Client: The target is a GIY-YIG nuclease family protein from Vibrio.

Target sequence: MIEVFKISKLSEARAIKCLPYDEYTYPYPIRLTCILQCTTNPNLIKVGRSYDLYERVKTINRQTQKWANLSFELKYVIRSNPVLENAFKLELRNNKHPLNSKIDGSEELYDISGYAWKRLSTLVRKVVSIQQHT

Starting binder: MTEKLKRLEKEFVKASLEYAKEHLPEQKEYTRVVSILQYVNGKPVFAVDIEFSNGDVLDFESVIEGDEVYIKDVDLDEARR

Modelled complex:
Amino acid sequence: MIEVFKISKLSEARAIKCLPYDEYTYPYPIRLTCILQCTTNPNLIKVGRSYDLYERVKTINRQTQKWANLSFELKYVIRSNPVLENAFKLELRNNKHPLNSKIDGSEELYDISGYAWKRLSTLVRKVVSIQQHT
Amino acid sequence: MTEKLKRLEKEFVKASLEYAKEHLPEQKEYTRVVSILQYVNGKPVFAVDIEFSNGDVLDFESVIEGDEVYIKDVDLDEARR
């Protein structure tokens, strides 16, 4: 089961609850996959997972504003079993940003300016569609 | 996904393909059709991408009203290659 939530306001993330645990996450709920996009650079995205995306996004932004003067908006939440974070990382394996994991708040940072298509929605739909068929 | 939503998804894919044929005849040869269900403000919205042989993608989003589905938005995503 894969549920895709397209987010326009961060507050919407509070209504999206994790799926209950499976054999791999016991006894913890299955973390949500999230896709964030930079407010000033649409090619700069972050892929992650969290139990509480509302707080996670605020924490990310405190770090990225402090060290890089960047802000990110939550654009997609994907609720699925299994978690899709690794599927996105695989699709974007050639699009890692040079700062990825080099400074605080740069984990899972990608630059899609070299990706096949411009729009984040095209990436999300491709990855989700592939996972729905496997 | 319910039987109603499965039927409406098929209808929306068909409508998207008909739109592409009618409005973009020079791009009528497509290589891939992608369809997902997404939720926007708690409401189900189908999203269809039609990838053409030149790599461009025509992107469709639905609106569902009652037992009917309509095209709400259409956008072109030009390939970078």

Every structure and shift in binding discussed here is computed by a model rather than measured.

The first candidate makes two changes in the binder, I36->T and E61->Q. How does it fare?

Consultant: I36, on the binder's first strand, rests against the target's R125 and V128, while E61, on the third, forms salt bridges with the target's K6 and R125. Predicted affinity falls sharply, and no reliable complex emerges. Losing hydrophobic bulk, negative charge or both could be responsible.

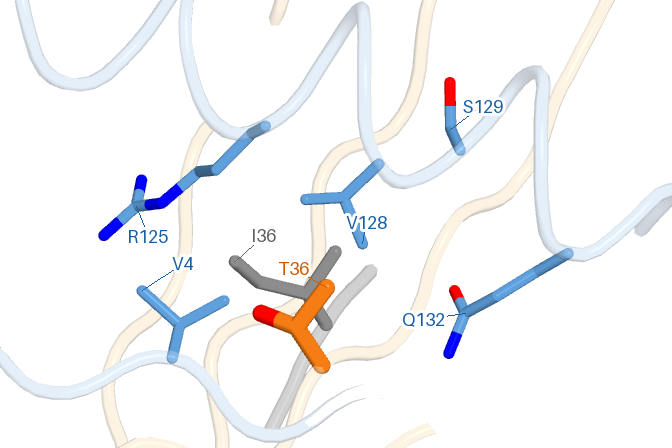
I36->T near target R125 and V128, with the old side chain gray, the new one orange and target residues blue. Only one of the repeated predictions is pictured each time, with dashes for its possible hydrogen bonds; the text goes by what most predictions agree on, which may be fewer bonds.

Client: What about V34->I with I36->L?

Consultant: V34 lies beside I36 and contacts R125 and S129 on a target helix. The pair is predicted to be beneficial, and both join the parent sequence. Each keeps its partners, and binder R80 gains packing against target A116. These hydrophobic shapes may fit the helix better, though neither can be credited alone.

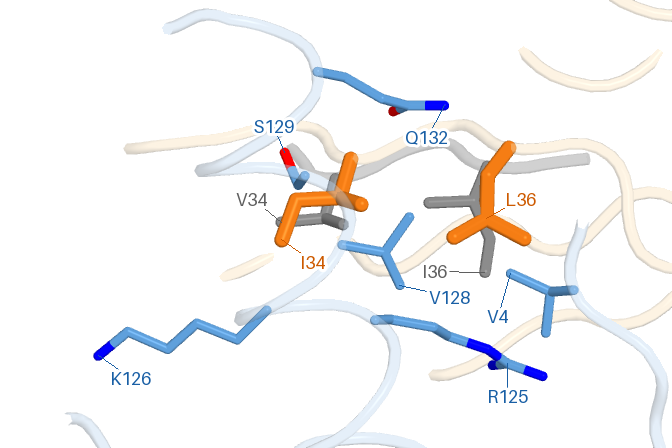
V34->I and I36->L facing target R125, V128 and S129.

Client: And Q38->V with A79->R?

Consultant: Q38, on the first strand, touches target V4, and loop residue A79 grazes target A116 and W117. The result is predicted to be neutral, so the parent stays. V38 still meets V4 and R79 lies against both its neighbors, but binder I34 loses target R125 and binder D59 its hydrogen bond to target S121. Gains and losses may cancel.

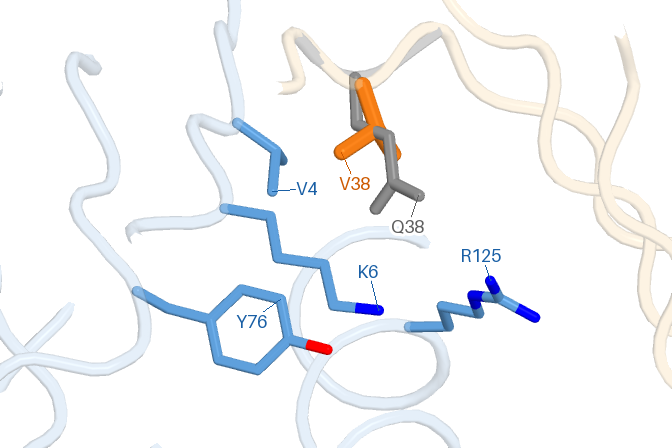
Q38->V with target V4, K6, Y76 and R125.

Client: What does V40->K do?

Consultant: V40, also on the first strand, leans on target K6. This candidate is less likely to bind, by the model. The new lysine hardly reaches K6, and I34 loses R125. Two positive charges so close together probably repel.

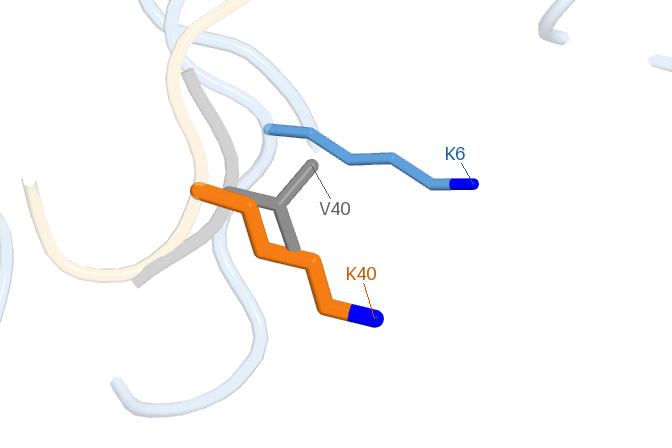
V40->K beside target K6.

Client: How about N41->V and D75->P?

Consultant: Loop residue N41 brushes target K6 and E12, while D75, on the fourth strand, makes a salt bridge with target R119. They bring a large predicted loss. V41 only skims E12, P75 has no lasting contact, and the binder shifts position. Proline removes the charge and may distort the strand, though valine could contribute.

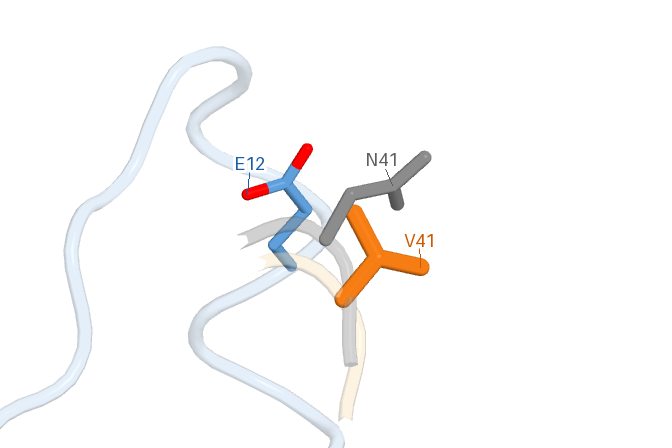
N41->V near target E12.

Client: What happens with E51->N and D59->Y?

Consultant: E51, on the second strand, touches target W117. D59, on the third, pairs with R119 and R125 and hydrogen-bonds to S121. The changes are predicted to diminish binding greatly. N51 makes no persistent contact, and Y59 merely rests on R125. A bulky ring may fit this polar site poorly, and two negative charges are gone.

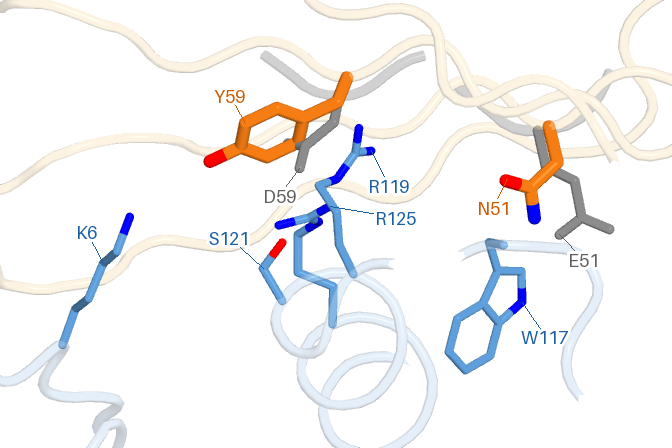
E51->N and D59->Y among target W117, R119, S121 and R125.

Client: And I34->V with D59->T?

Consultant: I34 contacts R125 and S129, and D59 links R119, S121 and R125. Predicted affinity falls. V34 keeps only S129, and T59 just hydrogen-bonds to R125. Two new hydrogen bonds elsewhere apparently cannot make up for the lost contacts.

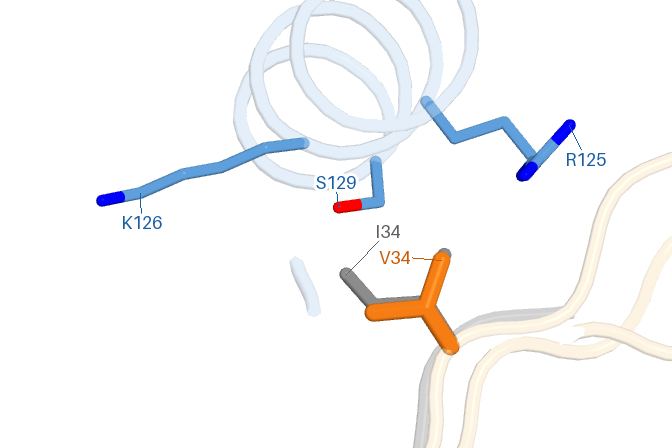
I34->V near target R125, K126 and S129.

Client: What of I34->R and A47->Q?

Consultant: Both I34 and the second strand's A47 sit against target R125. This candidate is far less likely to bind, by the model, which finds no dependable placement for it. Arginine may be repelled by R125 and K126, and glutamine may crowd a space suited to alanine.

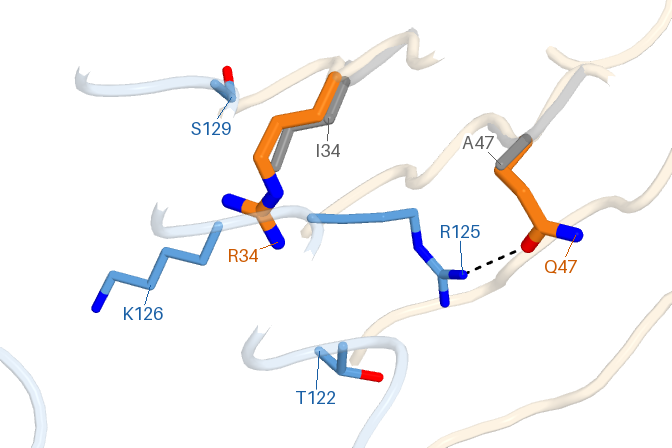
I34->R and A47->Q by target T122, R125, K126 and S129.

Client: What does L37->D do?

Consultant: L37, on the first strand, makes only glancing contact with target V4. The change is predicted to be strongly deleterious, leaving no credible complex. So slight a contact cannot explain that. Strand side chains alternate direction, so L37 probably faces the binder's core, where a charge would destabilize the fold.

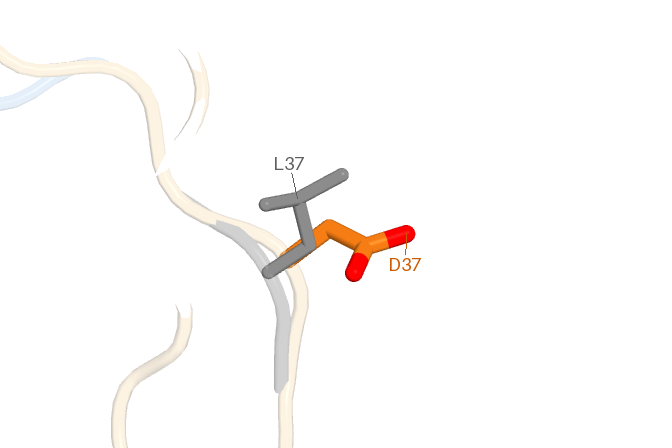
L37->D, with no target residue near enough to draw.

Client: And Q38->V alone?

Consultant: Q38 lies against V4, and replacing it gives a large predicted loss. Valine keeps that contact, but I34 loses R125 and binder V57 loses target T122. The local contacts offer no clear cause, although a subtle change in seating is possible. It hints that A79->R was compensating in the earlier pair.

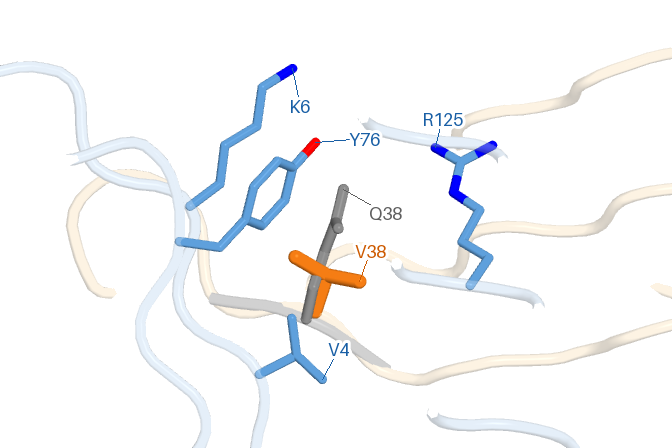
Q38->V alone, near target V4, K6, Y76 and R125.

Client: How does D49->Q fare?

Consultant: D49, on the second strand, presses against R125 and forms a salt bridge with it. Predicted affinity drops steeply. Q49 only brushes S121, T122, R125 and K126, and I34 and D59 each lose a contact. The negative charge probably helps hold R125 where several binder residues can meet it.

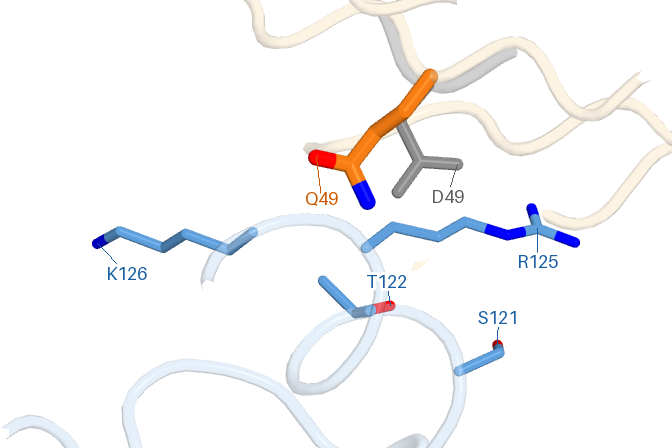
D49->Q beside target S121, T122, R125 and K126.

Client: What about A47->W and D77->I?

Consultant: A47 touches R125. D77, on the fourth strand, nestles against target W117, K118 and R119, hydrogen-bonding to T122 and the backbone of K118 and R119. The pair is predicted to be highly deleterious, and the model cannot place the binder with confidence. Isoleucine cannot supply those hydrogen bonds, and tryptophan may be too large.

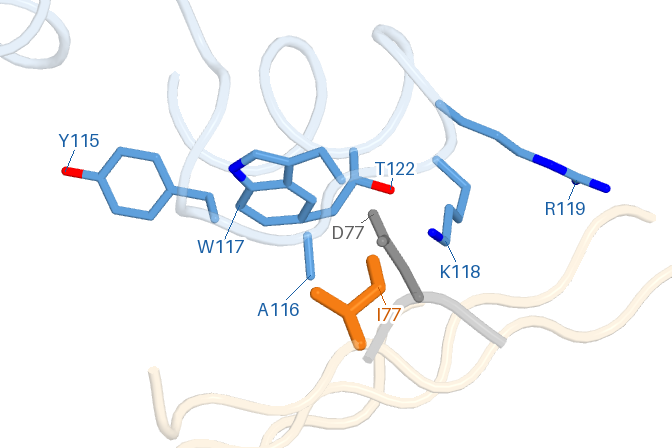
D77->I near target W117, K118, R119 and T122.

Client: And A79->R alone?

Consultant: A79 scarcely reaches A116 and W117. The change is predicted to boost binding and enters the parent sequence. R79 now lies against both residues of this target loop. With no salt bridge appearing, the benefit probably comes from its long side chain covering more surface.

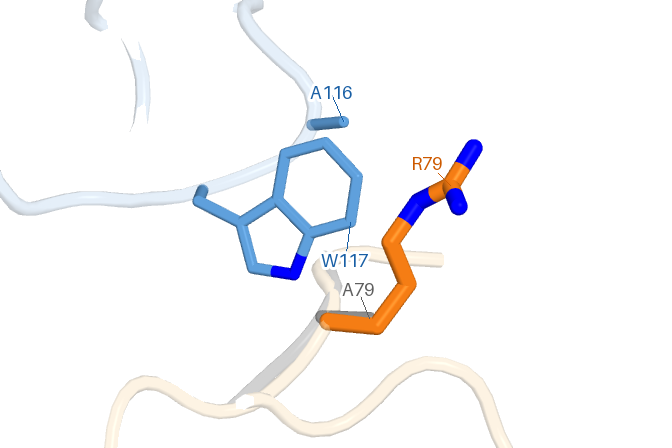
A79->R alongside target A116 and W117.

Client: What follows from E51->D with D77->L?

Consultant: In this parent E51 only grazes W117, while D77 keeps its hydrogen bonds to K118, R119 and T122. The candidate is much less likely to bind, by the model. D51 gains a salt bridge to target K126, but L77 retains only packing against R119, and R80 loses its hydrogen bond to target I112. Losing D77's polar network seems the likelier cause.

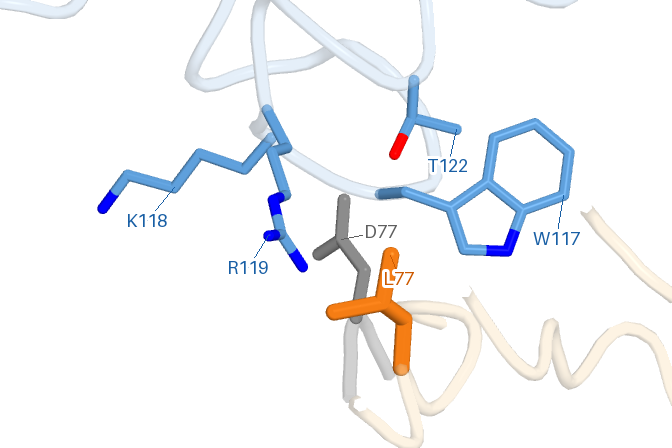
D77->L with target W117, K118, R119 and T122.

Client: How about V48->W and D75->W?

Consultant: V48, on the second strand, has marginal contact with R125, and D75 pairs with R119. The result is a large predicted loss. W75 touches R119 without the salt bridge, and W48 has no stable target contact. The missing charge may matter, as may forcing tryptophan into a position that probably faces the binder's core.

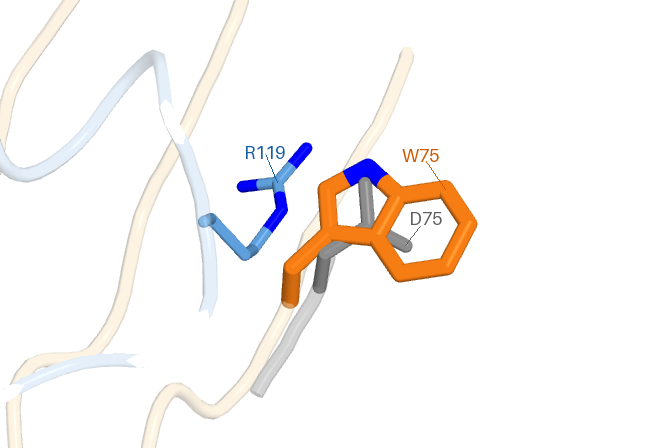
D75->W beside target R119.

Client: And E51->D with E61->D?

Consultant: E51 skims W117, and E61 bridges K6 and R125. Predicted affinity falls. D51 again pairs with K126, but D61 keeps only R125, and D59 loses its own salt bridge to that arginine. Aspartate may be too short to span both partners, though the effect of D51 is not isolated.

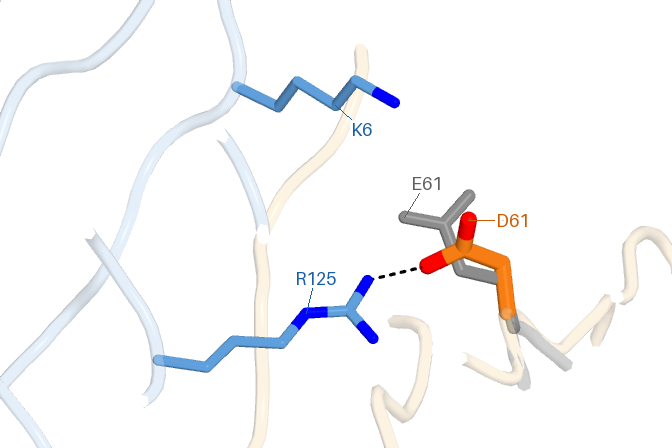
E61->D near target K6 and R125.

Client: What about V40->A with D59->Q?

Consultant: V40 rests on K6, while D59 forms salt bridges with R119 and R125 and a hydrogen bond with S121. Together they give a predicted gain, and both are carried forward. A40 hardly touches K6, but Q38 now does. Q59 hydrogen-bonds to R119, S121 and T122 and lies against T122. Its reach and amide group may replace the lost charge as threonine and tyrosine apparently could not, though the credit cannot be divided.

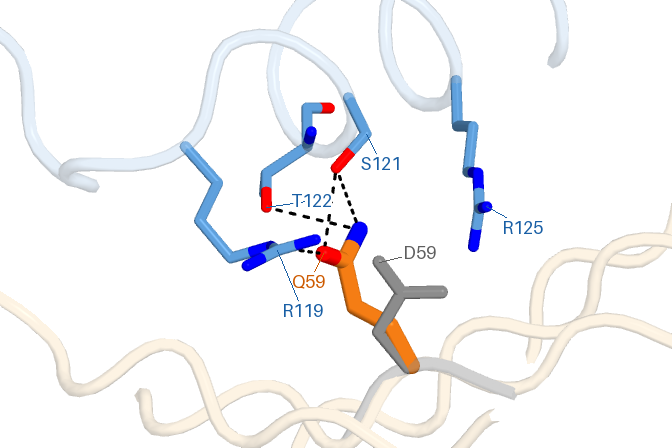
D59->Q among target R119, S121, T122 and R125.

Client: Which design comes out best overall?

Consultant: That one, carrying V34->I, I36->L, V40->A, D59->Q and A79->R. It is far more likely to bind than the starting design, by the model, and its interface is predicted with confidence.

Final binder: MTEKLKRLEKEFVKASLEYAKEHLPEQKEYTRVISLLQYANGKPVFAVDIEFSNGDVLQFESVIEGDEVYIKDVDLDERRR

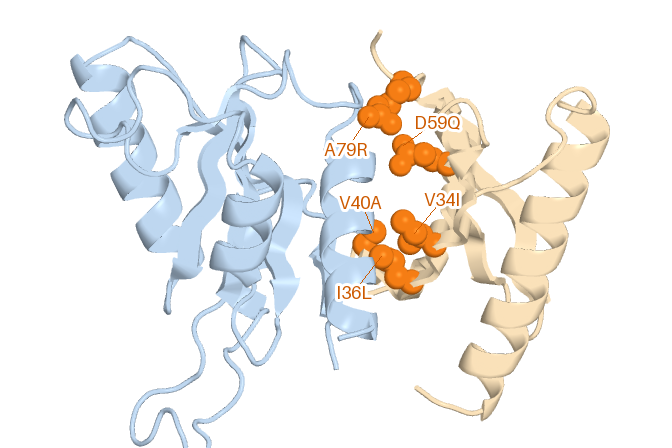
The final complex, with the target pale blue, the binder pale orange and side chains that differ from the start as orange spheres.

Client: So what does this target want from a binder?

Consultant: The predictions favor a sheet that sets acidic side chains against the target's basic ones: binder D49 at R125, E61 spanning K6 and R125, and D75 at R119. They favor hydrophobic I34 and L36 along the target helix, a small residue at 47, and glutamine at 38, beside Y39, whose backbone pairs with target V4 and K6.

Around the target loop, they favor hydrogen bonding from binder Q59, D77 and R80, with V57 and the long side chain of R79 covering W117. They disfavor neutralizing D49, charging L37, and putting valine at 38 or lysine at 40. Less certainly, since these came in pairs, they disfavor arginine at 34, hydrophobic residues at 77, proline or tryptophan at 75, and bulky rings at 47, 48 or 59.